# A nanobody against a twin-arginine translocation signal domain-containing protein

The surface this nanobody covers is mostly helical, with acidic side chains at either end and a neighboring hydrophobic patch on the strands. It belongs to a twin-arginine translocation signal domain-containing protein from Acidobacteriota. All structures and effects on binding described here are computed estimates that no experiment has tested.

Target sequence: MNRRNYLKTMAVAGAATAAVGEAAGAPPIQLHVDLDVEAAKEKELVSNFQTIFKPTISKQPGFVEVKLMKLRKAMKGSAPANTSYRLLISFQTEEQRVTWVATADHQRVWPSIEKNLKGDKFSAVLFDLA

Starting nanobody: EVQLVESGGGLVQPGGSLTLSCAASGFDFKRYIMAWYRQAPGKKRELVAYILVDGSTNYMDSVKGRFTISRDNAKNSVYLQMNSLRAEDTAVYYCAKGRGFGPPRSDSDYNYWGQGTLVTVSS

Numbering runs sequentially along each chain and follows no antibody scheme. In the starting model, the binder's CDR1 and CDR2 loops lie along the target from Glu95 to Gln107, while CDR3 reaches the strands and the target's Arg97, Trp110 and Glu114. Each trial mutates the best design so far and is compared with it.

## The CDR loops on the helices and strands

Problem 1. What do P104V and R105G do together in CDR3?

Solution. They are predicted to destabilize the complex greatly. Binder Arg105 forms a salt bridge with target Glu114, whereas binder Pro104 only grazes target Gln107. The variant has no reliable pose. Losing the bridge may matter, but so may loosening the loop by removing a proline and adding a glycine.

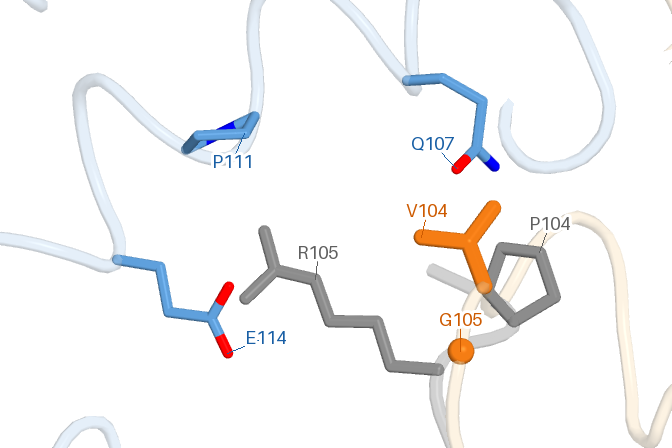
R105G and P104V laid onto the earlier pose, with old side chains gray, new ones orange, and target Gln107, Pro111 and Glu114 blue. Dashes in these pictures mark polar contacts in a single prediction; some don't hold up in repeat predictions, and the text doesn't count them.

Problem 2. How does D54L in CDR2 fare?

Solution. It is computed to be highly unfavorable. Binder Asp54 scarcely meets target Ala104, yet with leucine the nanobody cannot be placed with confidence. So faint a contact does not explain the loss.

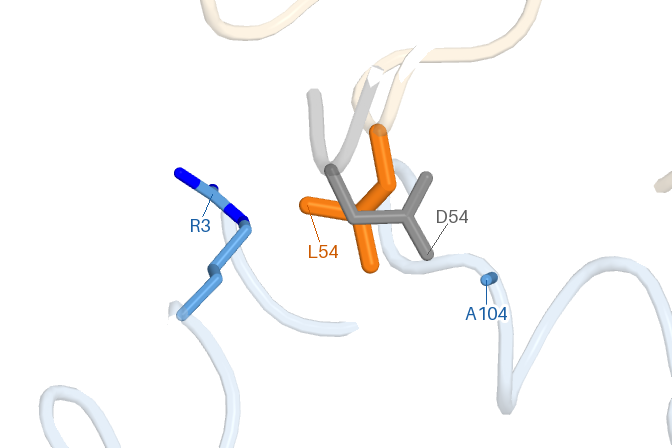
D54L with target Arg3 and Ala104.

Problem 3. What follows from I33W in CDR1 with V53Y in CDR2?

Solution. The variant is far inferior by the score. Binder Ile33 and Val53 both rest on target Ala102, and Val53 also shares a backbone hydrogen bond with it. No dependable pose remains, perhaps because aromatic rings crowd this close approach.

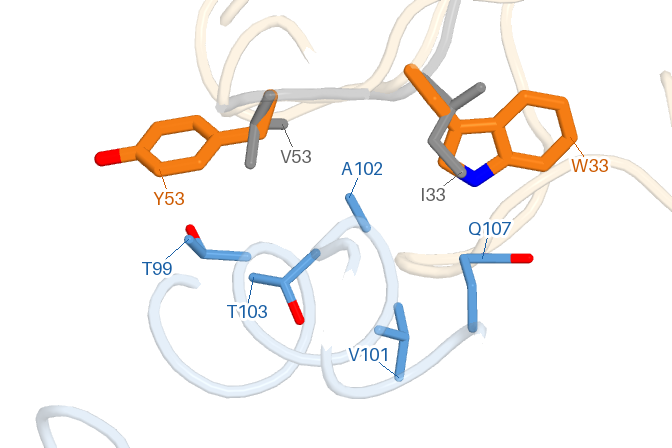
V53Y and I33W laid onto the earlier pose, near target Thr99, Ala102, Thr103 and Gln107.

Problem 4. What if I33W comes with F101K in CDR3?

Solution. This pair is predicted to destabilize the complex severely. Binder Phe101 lies against target Leu31, Phe122 and Ala124, a nonpolar patch likely to suit a charged lysine poorly. The new pose is uncertain, and tryptophan may share the blame.

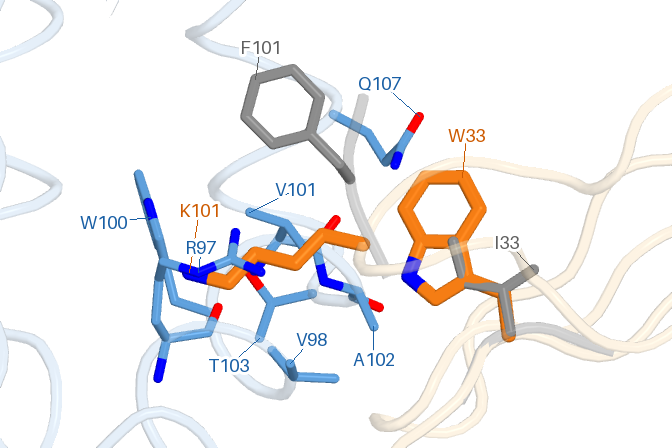
F101K and I33W laid onto the earlier pose, near target Arg97, Val101, Ala102 and Gln107.

Problem 5. How do V53I in CDR2 and P104A in CDR3 fare?

Solution. They are computed to be highly favorable, and both are carried forward. Binder Ile53 keeps the packing and backbone hydrogen bond with target Ala102, and leans on target Thr99 in place of Thr103. Binder Ala104, like the proline, just brushes target Gln107. Isoleucine may fit the helix better and alanine may relax the loop, but their contributions cannot be separated.

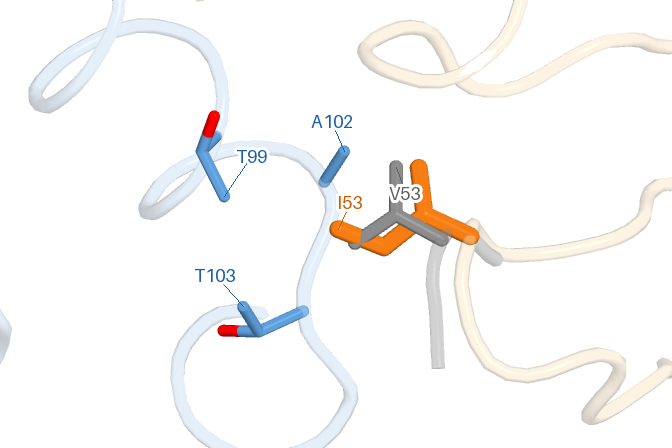
V53I with target Thr99, Ala102 and Thr103.

## CDR3 and the target's Glu114

Problem 6. What is the effect of R99D with P103N?

Solution. The pair is predicted to stabilize the complex and gives the best design so far. Binder position 103 trades proline's packing against target Trp110 for asparagine's hydrogen bond to target Glu114. Binder position 99 has no lasting target contact in either form.

Elsewhere, target Gln107 gains packing from binder Ile33 and a hydrogen bond from the backbone of binder Gly102. Target Glu114 loses its salt bridge to binder Arg105 and now has the like charge of binder Asp109 nearby.

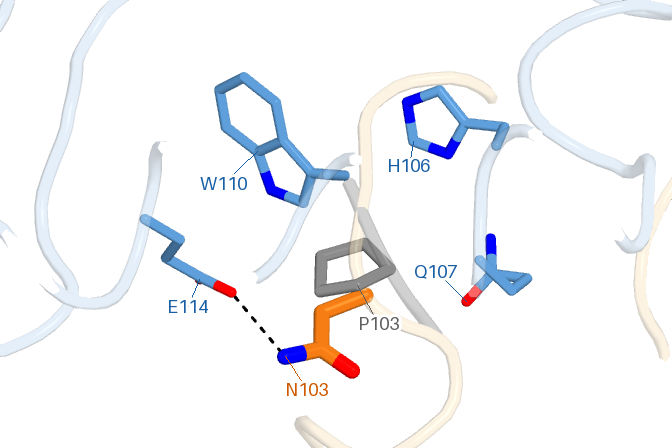
P103N with target His106, Gln107, Trp110 and Glu114.

Problem 7. What happens when D99R returns arginine to that position?

Solution. The variant is far superior by the score and is carried forward. Neither residue steadily touches the target, so contacts do not explain the gain; loop shape or overall charge might. This design differs from that of trial 5 only by P103N, so asparagine itself is computed to be favorable here.

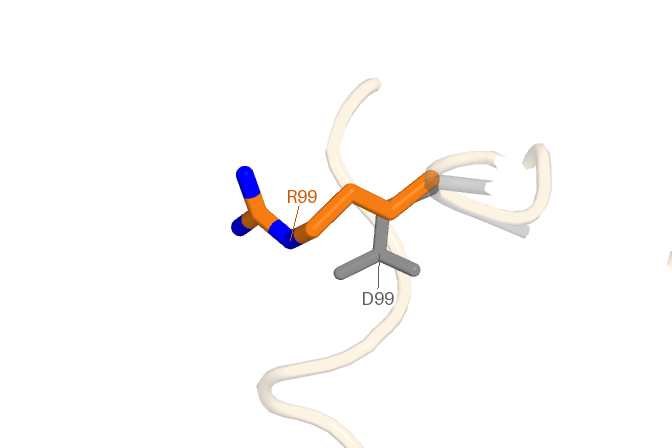
D99R, with no target residue close enough to be drawn.

## The helical face around the target's Ala102

Problem 8. How does the design respond to I53Y and G100V?

Solution. The mutations are computed to be very unfavorable. Binder Ile53 fits against target Thr99 and Ala102, and the backbone of binder Gly100 hydrogen-bonds to target Arg97. The variant finds no convincing pose. Tyrosine may be too bulky, or valine may prevent a backbone shape that glycine allows.

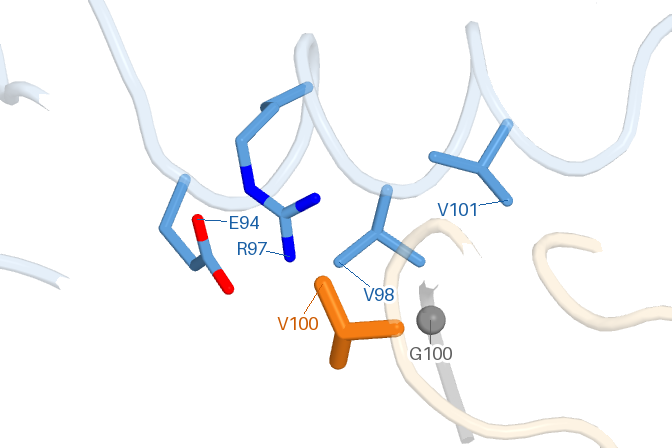
G100V laid onto the earlier pose, near target Glu94, Arg97, Val98 and Val101.

Problem 9. What do L52D and D54T do in CDR2?

Solution. They are predicted to destabilize the complex greatly. Binder Leu52 covers target Ala104 and Gln107, where aspartate would probably be costly to shield from water. With no trustworthy pose, the cause stays open, especially as replacing binder Asp54 alone is also costly in trial 2.

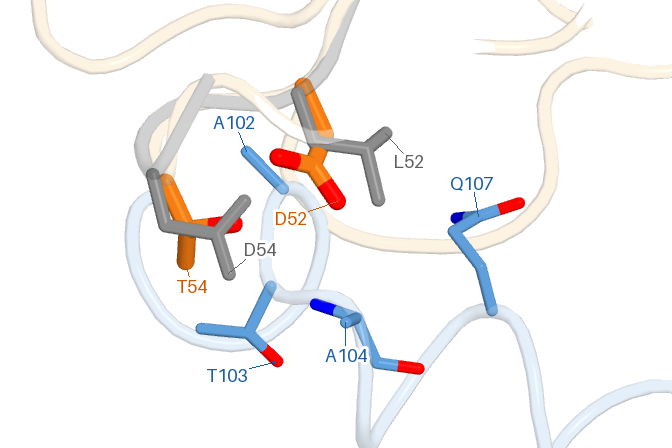
L52D and D54T laid onto the earlier pose, near target Ala102, Thr103, Ala104 and Gln107.

Problem 10. How does I33A fare alone?

Solution. It is far inferior by the score. Binder Ile33 spans target Ala102 and Gln107, while alanine keeps no steady contact. The pose shifts, and binder Gly102 loses its hydrogen bond to target Gln107. Isoleucine's bulk appears to help seat the nanobody.

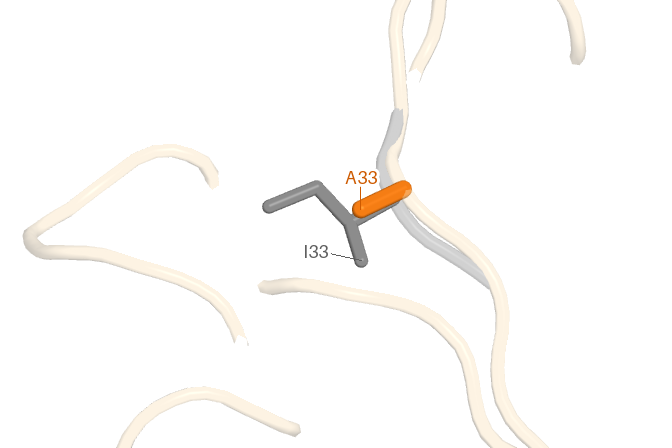
I33A, with the old binder laid onto the new pose and no target residue close enough to be drawn.

## CDR1 and the target's Glu95

Problem 11. What comes of R31Y?

Solution. It is computed to be strongly unfavorable. Binder Arg31 lies along target Glu95 and hydrogen-bonds to target Thr99. Tyrosine packs against Glu95 and hydrogen-bonds to it, but the Thr99 bond goes, as does binder Ile33's contact with target Gln107. Arginine's positive charge plausibly suits this acidic spot better.

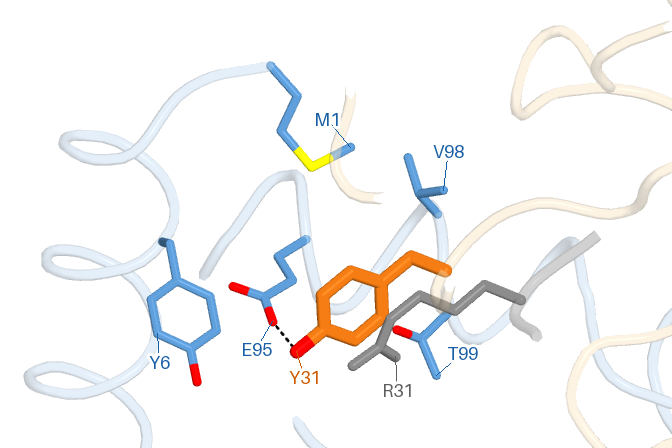
R31Y with target Glu95, Val98 and Thr99.

Problem 12. And R31H, together with A104Q in CDR3?

Solution. The pair is predicted to destabilize the complex greatly. Binder His31 hydrogen-bonds to both target Glu95 and Thr99, but is probably neutral, and binder Asp28 now brings a like charge near Glu95.

In the best design so far, target Gln107 bonds to the backbones of binder Gly102 and Ala104. The variant loses both bonds, though binder Tyr50 supplies a new one. Binder Ile33 and Phe101 also lose their packing against target Gln107 and Trp110, respectively. Either mutation could be responsible.

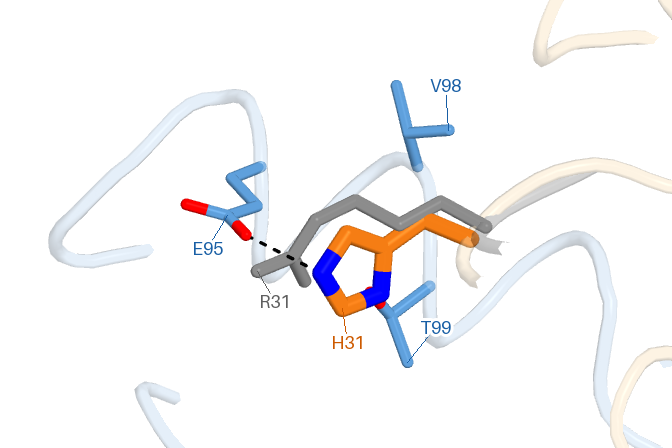
R31H with target Glu95, Val98 and Thr99.

## The strand patch and the helices beside it

Problem 13. What is the result of Y32V with F101I?

Solution. The variant is inferior by the score. Binder Tyr32 rests on target Val98, while valine only skims target Ala102. Binder Phe101 by now contacts target Leu31, Val33, Trp110, Phe122 and Ala124, of which isoleucine keeps Leu31 and Phe122. Reduced packing at either site could account for the loss.

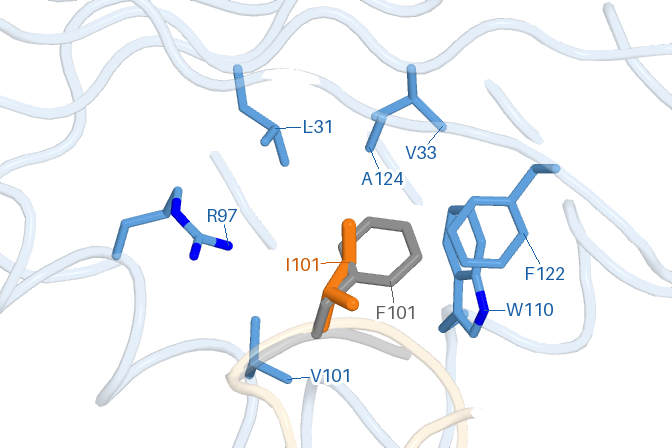
F101I with target Leu31, Val33, Trp110, Phe122 and Ala124.

Problem 14. How do Y32K and D54E fare?

Solution. They are computed to be highly unfavorable. Lysine puts a charge where the binder's ring meets nonpolar target Val98, and glutamate lengthens the acid beside target Ala104. Either might disturb the fit, but the pose is too uncertain to tell.

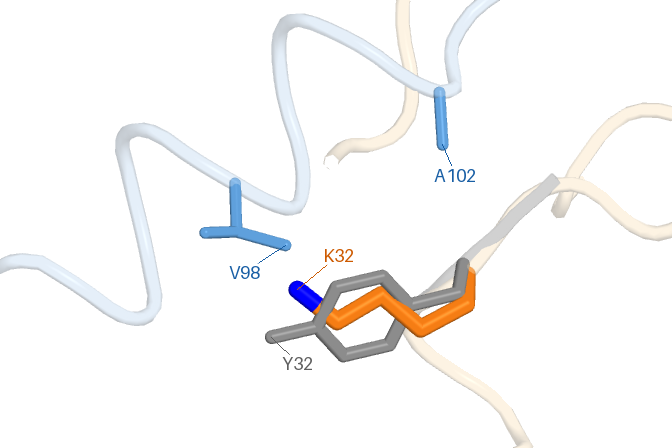
Y32K laid onto the earlier pose, near target Val98 and Ala102.

Problem 15. What happens with I33Y and N103D?

Solution. They are predicted to destabilize the complex severely, and no reliable pose emerges. Binder Asn103 hydrogen-bonds to target Glu114, which an aspartate would be expected to repel. Tyrosine may also overfill binder Ile33's space between target Ala102 and Gln107.

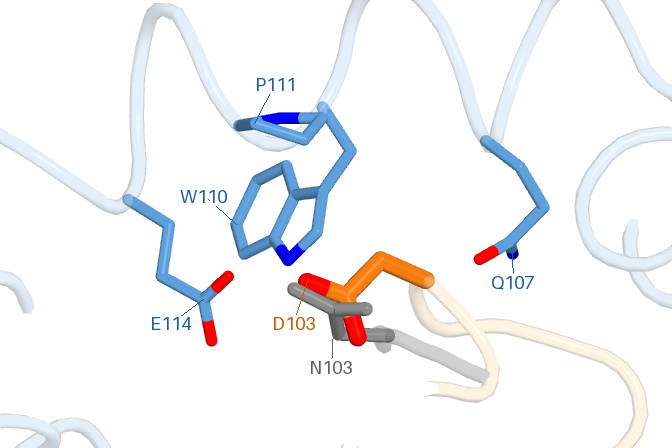
N103D laid onto the earlier pose, near target Gln107, Trp110, Pro111 and Glu114.

Problem 16. What does F101W do alone?

Solution. It is computed to be unfavorable. The binder's tryptophan keeps contact with target Leu31, Val33, Trp110 and Phe122 but loses Ala124. The patch seems to match a phenyl ring better than the larger indole.

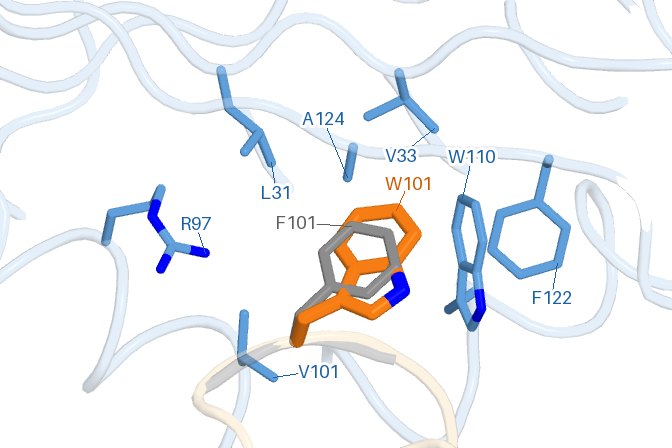
F101W with target Leu31, Val33, Trp110, Phe122 and Ala124.

Problem 17. How does R31Y fare with F101M?

Solution. The variant is far inferior by the score. Binder Tyr31 lacks the bond to target Thr99, and binder Met101 packs only against target Phe122. The pose moves, parting binder Ile33 and Gly102 from target Gln107, and binder Asn103 from target Glu114. Flexible methionine may anchor the loop poorly, but R31Y alone is already very costly.

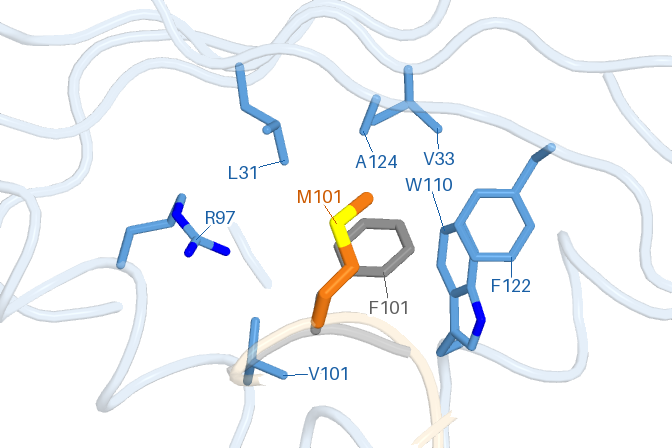
F101M with target Leu31, Val33, Trp110, Phe122 and Ala124.

## The whole interface

The best design overall is that of trial 7, carrying V53I, P103N and P104A. It is far superior to the start by the score, and its interface is predicted with confidence.

Final nanobody: EVQLVESGGGLVQPGGSLTLSCAASGFDFKRYIMAWYRQAPGKKRELVAYILIDGSTNYMDSVKGRFTISRDNAKNSVYLQMNSLRAEDTAVYYCAKGRGFGNARSDSDYNYWGQGTLVTVSS

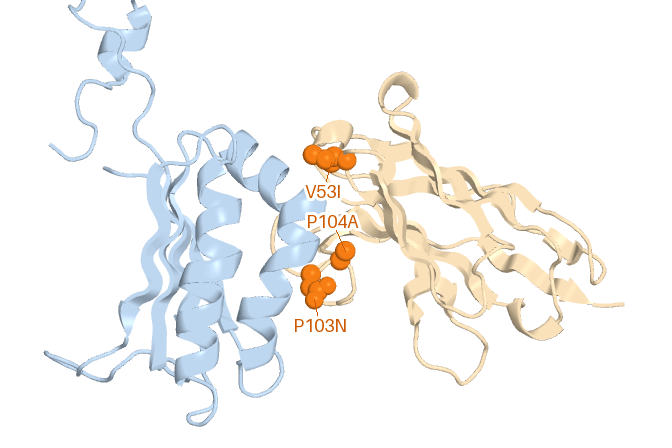
The final complex, with the target pale blue, the binder pale orange and the side chains that differ from the start as orange spheres.

The predictions favor a binder with closely fitted hydrophobic side chains: phenylalanine at 101 for the target's strand patch and Trp110, and isoleucines at 33 and 53 around target Ala102. At the acidic ends, they favor binder Arg31 beside target Glu95 and Thr99, and a neutral hydrogen-bond donor, binder Asn103, facing target Glu114. They also favor keeping binder Asp54 and Arg99, despite little or no target contact. Support for binder Tyr32, Leu52, Ile53, Gly100 and Ala104 comes only from paired mutations.

On the binder, the predictions argue against shrinking Ile33, enlarging Phe101 or exchanging Arg31 for a neutral ring. With less certainty about the individual cause, they also disfavor aromatics at 33 and 53, charges at 32, 52 and 101, and an acid at 103.